The target is a TIGR00725 family protein from Deferribacterales, possibly a single domain of it.

Target sequence: MKTVSIIGQSIYNEEICQIAETTGEIMAQKGYAVTTGGLSGVMEYALKGAKNYNGITIGIIPSYNKNDANKYCDIIIPTGLNHARNILVVSSGDIVISIGGEFGTVSEIAIALKMNKPLYSYKSPFDHKNNFLDKYQFLQTIRAL

Starting design, a 63-residue minibinder: MIYEELLPELPEDDRDALAFALEVLADDPGSPEIMEAIASASRDYIRRNPRLNSPAARRILAQ

Modelled complex:
């Protein structure tokens, strides 16, 4: 089974989280399991989207406590690795998708680039070749994966 | 490196994220993509946080 890792900001934003939900829906419809950091914002809404189409969802969380995961995780992996758990989130995906981003997502982007993962972003604050500013172009690209 | 001079000015979570990205870069120091990711993120952060006006912040923006 192919997996996609979806990363992005933890803080709610209506547009960003709506696009995360749509991205999760698309990837689940394509047969991908959807993996995130298992917490809030993009990490939650991507899994919500996947569940709308009966996708398998995985939350790789920074703490030891499964109860910290959002309600849309089918599989919860409590790592206790804090920030270092981002390595597992990124490495587990056959594709990495970044949606929006706080400054903190710089580490996950760096890991994805180091691992030569296919990387696609919507409104990432990080300048790279597959960073889309247009919602429609981004979603068309995701649908073609 | 100028980005290491920014670290003490950041809140803990942002500091840890940047420090980890710098470790990834040190492990692959010839990567222009990782360097540009760190540079663009740092410039964007400083622009959104104008209280960060130290010499390090100013030099990063001047790049």
């Amino acid at each position: 089974m192919k997996t996609v890792s979806i990363i992005g900001q933890s803080i709610y934003n209506e547009e960003i989280c709506q696009i995360a939900e749509t991205t999760g829906e698309i990837m689940a419809q394509k047969g991908y399991a959807v993996t995130t950091g298992g917490l809030s914002g993009v990490m939650e809404y991507a899994l919500k989207g996947a569940k709308n189409y009966n996708g398998i969802t995985i939350g790789i969380i920074p703490s030891y406590n499964k109860n910290d995961a959002n309600k849309y995780c089918d599989i919860i992996i409590p790592t206790g690795l804090n920030h270092a758990r981002n390595i597992l989130v990124v490495s587990s995906g056959d594709i990495v998708i970044s949606i929006g981003g706080e400054f903190g997502t710089v580490s996950e982007i760096a890991i994805a680039l180091k691992m030569n993962k296919p990387l696609y972003s919507y409104k990432s604050p990080f300048d790279h070749k597959n960073n889309f500013l247009d919602k429609y172009q981004f979603l068309q690209t995701i649908r073609a994966l | 490196m100028i980005y290491e001079e920014l670290l003490p000015e950041l809140p803990e979570d942002d500091r840890d994220a940047l420090a980890f990205a710098l470790e990834v870069l040190a492990d692959d120091p010839g990567s222009p993509e990782i360097m540009e990711a760190i540079a663009s993120a740092s410039r964007d952060y400083i622009r959104r946080n104008p209280r960060l006006n130290s010499p390090a912040a100013r030099r990063i923006l001047a790049q």

The site comprised a helical stretch of the target from Phe103 to Lys114, a second helical patch at His83, Ala84 and Ile87, and loops around Glu102 and Phe126. The binder met it mainly with its second and third helices. All structures and outcomes here are a model's predictions, plausible but never checked by experiment. Each round altered the best design so far, called the parent, and was compared with it.

The first round tried Y45D, which was predicted to be severely damaging. Tyr45, in the binder's third helix, had rested against the target's Phe103, and the variant could not be placed reliably on the target. A short, charged aspartate is probably a poor partner for that aromatic ring.

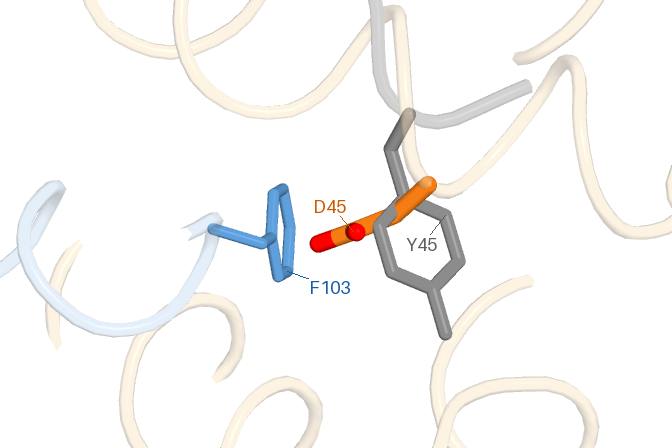
Y45D beside the target's Phe103, with the variant overlaid on the parent's pose (old side chain gray, new one orange, target residues blue). In every panel, a dashed line is a polar contact in that particular model; a bond that most other predictions lack is treated as absent in the text.

With D14L, L18A and S40R in round 2, the modelled interface deteriorated sharply. Asp14 and Leu18, in the binder's second helix, had both touched the target's Phe103, while Ser40 in the third had hydrogen-bonded to the backbone of the target's Asp127. No dependable pose emerged. Shrinking Leu18 may have uncovered Phe103, or arginine may have crowded the loop, but the effects could not be separated.

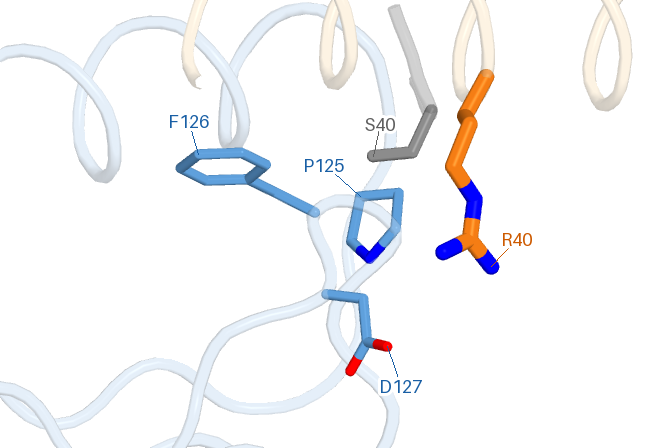
S40R near the target's Pro125, Phe126 and Asp127.

Round 3 combined F20E, A21L and A37I, and was expected to hurt. The binder's Phe20 had lain across the target's His83, Ile87, Ser107 and Ile111. Ala21 had met Val106, and Ala37 had grazed Val106, Ile109, Leu113 and Phe126. The variant's placement was uncertain; charge on a largely nonpolar patch and extra bulk at either alanine were all plausible causes.

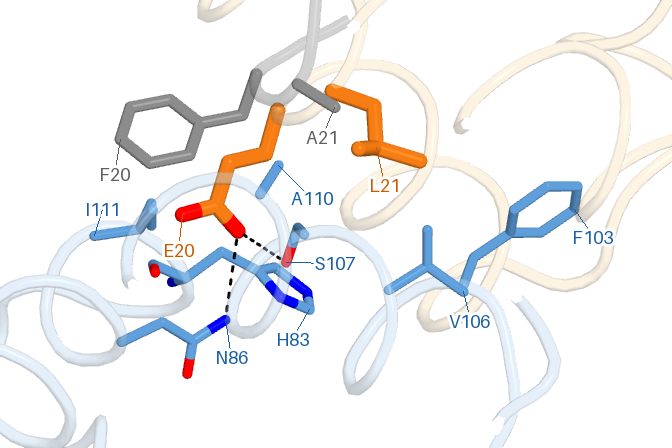
F20E and A21L with the target's His83, Asn86, Phe103, Val106, Ser107, Ala110 and Ile111.

D14F, V24F and E33N, in round 4, were predicted to destabilize the complex greatly. Besides removing Asp14 from beside the target's Phe103, they replaced Val24, which had nestled against the target's Ala110, Ile111 and Lys114, and shortened Glu33, which had reached Leu113. A phenyl ring may have been too large at position 24, though with no trustworthy pose this remained a guess.

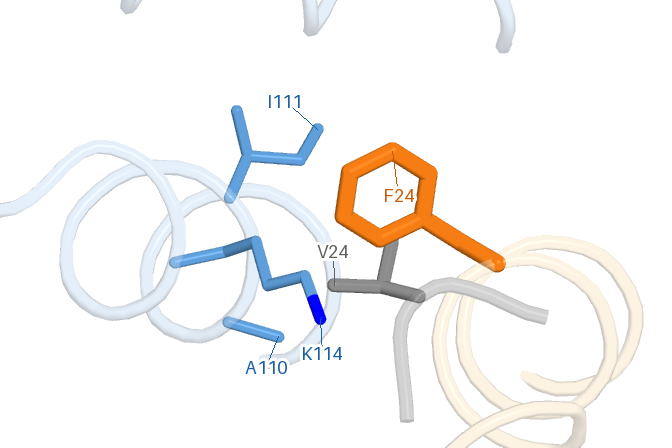
V24F facing the target's Ala110, Ile111 and Lys114.

Round 5 brought V24I, D44N and R51K, which were predicted to be tolerated, without a clear gain, so the parent stayed. Ile24 kept the target's Ala110 and Ile111 and exchanged Lys114 for Ser107. Asn44 hydrogen-bonded to the backbone of the target's Pro125, which Asp44 had only brushed, as an amide can donate a hydrogen bond where a carboxylate cannot. Neither residue at binder position 51 made lasting contact. Position 24 apparently had room for a slightly larger aliphatic group.

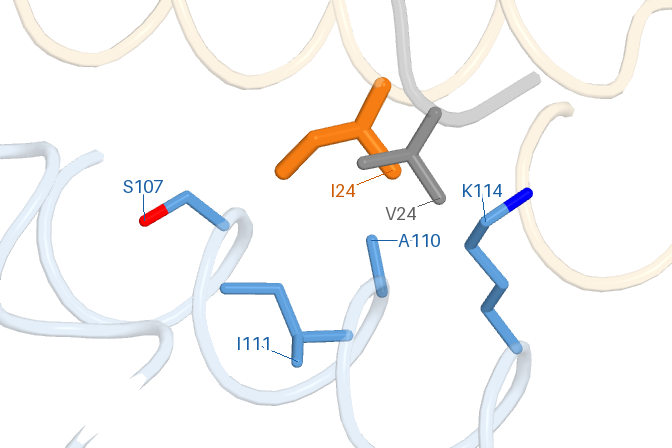
V24I among the target's Ser107, Ala110, Ile111 and Lys114.

In round 6, A17I alone made the modelled interface deteriorate. Ala17, in the binder's second helix, had sat against the target's Gly104, and the variant had no well-defined pose. Glycine lets a neighbouring helix approach closely, and a branched isoleucine probably obstructed that approach.

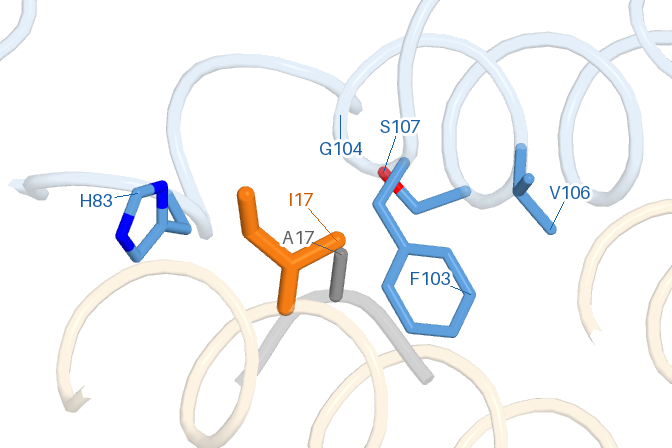
A17I with the target's His83, Phe103, Gly104, Val106 and Ser107.

E33M, Y45I and R48F followed in round 7 and were expected to hurt badly. In the parent, Glu33 had touched the target's Leu113 and Tyr45 its Phe103, while Arg48 had no regular partner. The model could not settle on a pose. No single change could be blamed, but both replacements of Tyr45 had removed an aromatic ring from beside Phe103, suggesting that nonpolar character alone might not suffice.

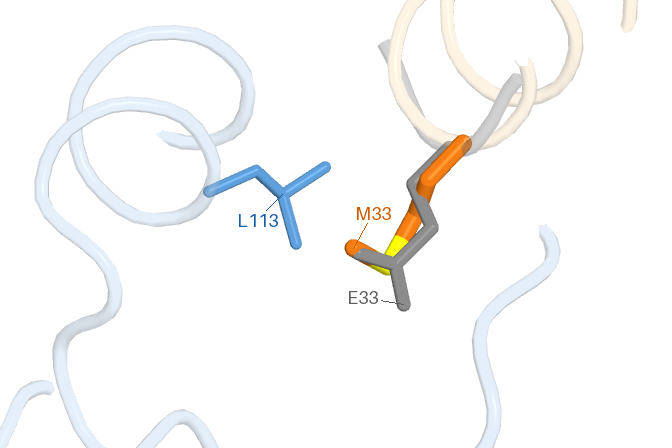
E33M next to the target's Leu113, with the variant overlaid on the parent's pose.

Round 8 made the change S40A, and the modelled interface improved greatly. The binder gave up the serine's hydrogen bond to the backbone of the target's Asp127, and Ala40 lay against Phe126 instead. The binder's Ala21 also gained contact with the target's Ser107. A methyl group seemingly suited this aromatic neighbour better than a hydroxyl, and alanine's preference for helices may have contributed. This design became the parent.

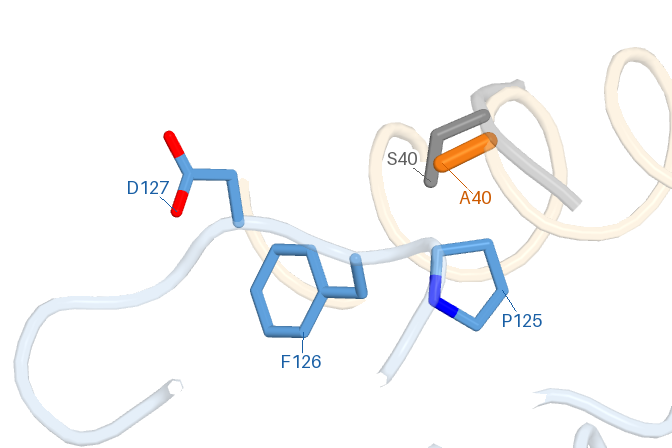
S40A beside the target's Pro125, Phe126 and Asp127.

For round 9, F20W, A21L and A41G together were predicted to be highly damaging. The binder's Phe20 had covered the target's Ala84, Ile87, Ser107 and Ile111, Ala21 had met Val106 and Ser107, and Ala41 had met Phe103 and Val106. The variant found no reliable placement. Leucine may have crowded position 21, as suspected in round 3, and glycine could have loosened the third helix, but neither was tested alone.

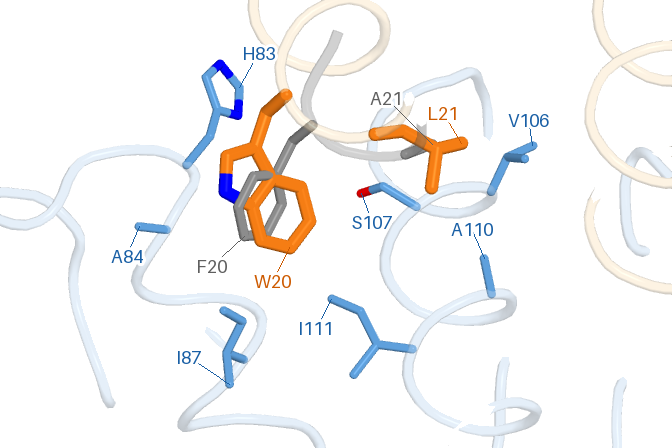
F20W and A21L with the target's His83, Ala84, Ile87, Val106, Ser107, Ala110 and Ile111.

D14E, the only change in round 10, was predicted to destabilize the complex severely. The binder's Asp14 had touched the target's Phe103, and with glutamate the pose became uncertain. The contacts did not explain so large an effect from one extra methylene.

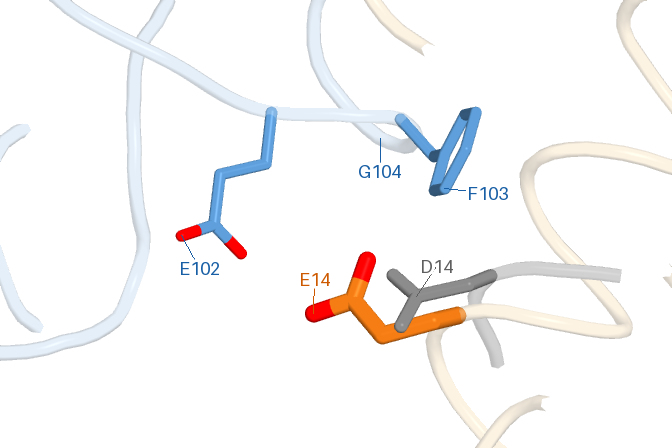
D14E near the target's Glu102, Phe103 and Gly104.

Round 11 introduced A41F, which was predicted to be advantageous. Ala41, in the binder's third helix, had reached only the target's Phe103 and Val106. Phe41 kept both and added Gly101, Glu102, Ile109, Pro125 and Phe126. The ring appeared to fill a largely nonpolar hollow between the target's helix and loops. The new parent carried S40A and A41F.

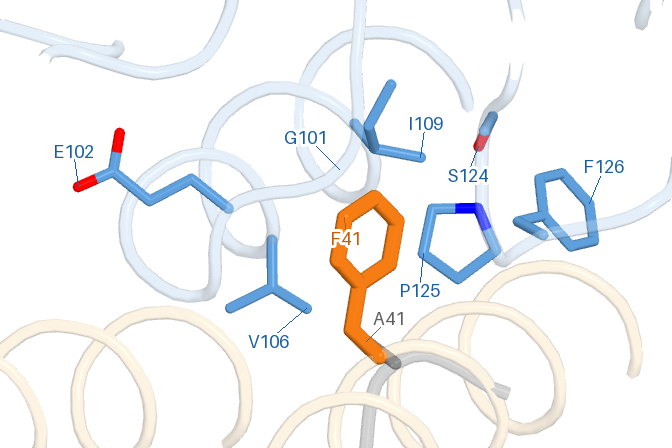
A41F amid the target's Gly101, Glu102, Val106, Ile109, Ser124, Pro125 and Phe126.

With L18F in round 12, the modelled interface deteriorated steeply. The binder's Leu18 had leaned on the target's Phe103, and the variant could not be positioned with any certainty. A rigid ring probably fitted poorly among the binder side chains already surrounding Phe103.

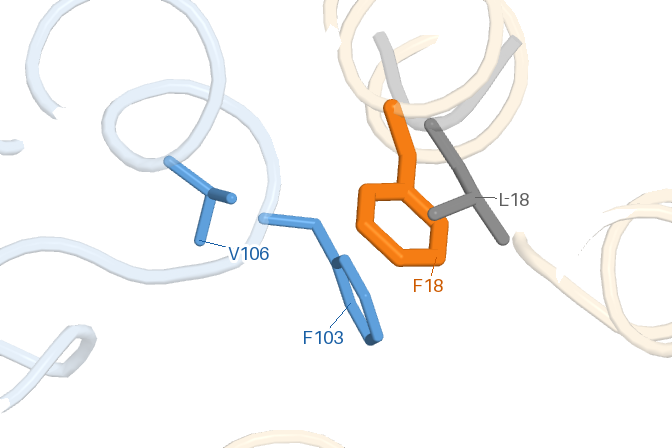
L18F beside the target's Phe103 and Val106.

Round 13 tested F20W by itself, and it was expected to hurt considerably. The binder's Phe20 had spanned the target's His83, Ala84, Ile87, Ser107 and Ile111, and no convincing pose replaced that arrangement. In this parent, the larger indole may have been unable to sit the same way.

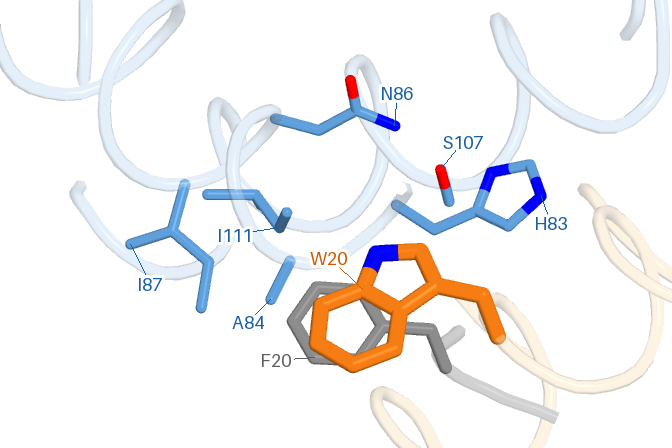
F20W with the target's His83, Ala84, Asn86, Ile87, Ser107 and Ile111.

F41A, S42V and I46V made up round 14 and were predicted to destabilize the complex strongly. Of the broad surface that Phe41 had covered, Ala41 retained only the target's Val106. Val42 made firmer contact with the target's Phe103 than Ser42 had, and binder position 46 stayed clear of the target. Emptying the hollow was the likeliest cause, in line with round 11, though the valines may have contributed.

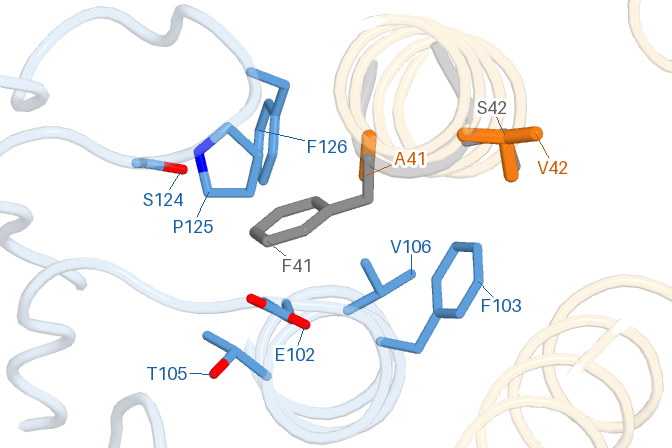
F41A and S42V with the target's Glu102, Phe103, Thr105, Val106, Ser124, Pro125 and Phe126.

Round 15 joined D14E, F20W and N49H, and the modelled interface improved. Glu14 touched the target's Phe103 as Asp14 had. Trp20 kept the target's Ala84 and Ile87 but lost His83, Ser107 and Ile111, and the binder's Ala21 also lost Ser107. His49, in a binder loop, had no persistent target contact, like the asparagine before it. These contacts did not account for the gain, and D14E and F20W had each been predicted to be very damaging alone in earlier parents. The benefit could be assigned only to the combination, which was carried forward.

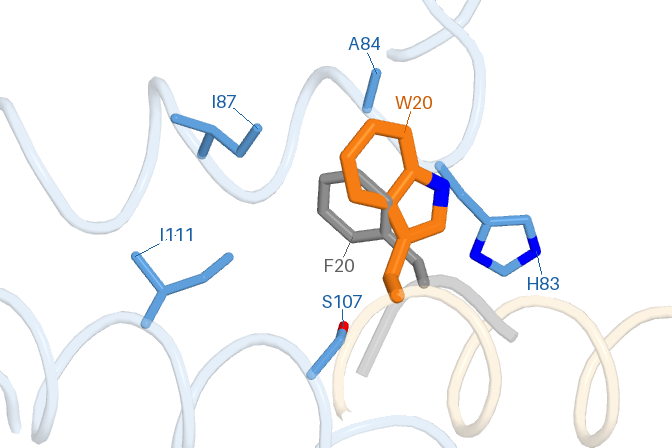
F20W with the target's His83, Ala84, Ile87, Ser107 and Ile111.

Round 16 applied L18F to this new parent, and the change was predicted to be severely damaging. Leu18 had still rested on the target's Phe103, and the phenylalanine variant again lacked a dependable pose. The same result in two parents strengthened the inference that a ring did not fit here.

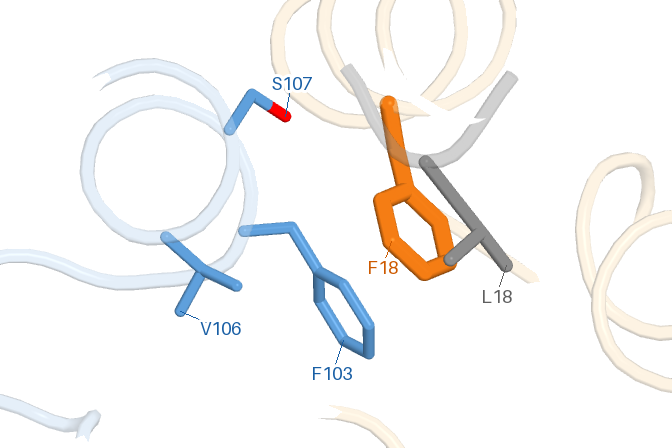
L18F near the target's Phe103, Val106 and Ser107.

The best design overall came from round 15 and carried D14E, F20W, S40A, A41F and N49H. Its interface was modelled with confidence and was predicted to be much better than that of the start.

Final design: MIYEELLPELPEDERDALAWALEVLADDPGSPEIMEAIAAFSRDYIRRHPRLNSPAARRILAQ

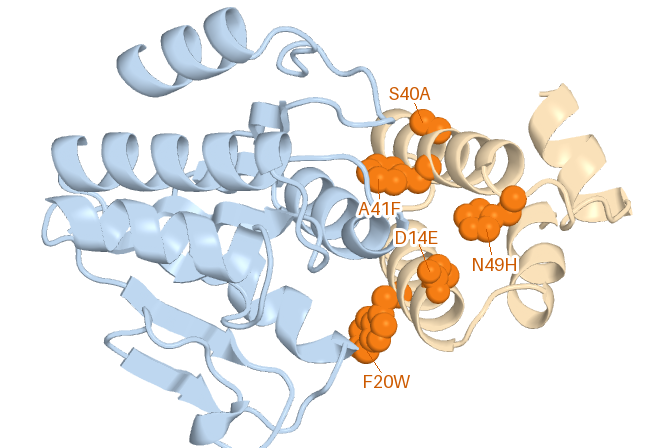
The final complex, with the target pale blue, the binder pale orange and side chains that differ from the start as orange spheres.

For this target, the predictions favored surrounding Phe103 with the binder's Leu10, Leu18, Phe41 and Tyr45. The clearest gains came beside the target's Phe126, from a small nonpolar residue at binder position 40 and an aromatic ring at 41 that also reached Val106, Ile109 and Pro125. They favored keeping alanine at 17, against the target's Gly104, and less certainly at 21, against Val106. Position 24 suited a modest aliphatic side chain over the target's Ala110 and Ile111, while the binder's Ile34 lay on Leu113 and Lys114, and its Asp27 formed a salt bridge with Lys114, though neither was varied. Position 20 carried an aromatic ring on the target's Ile87, but tryptophan there and glutamate at 14 were favored only together and alongside His49. The predictions argued against branched bulk at 17, phenylalanine at 18, and giving up the rings at 41 and 45.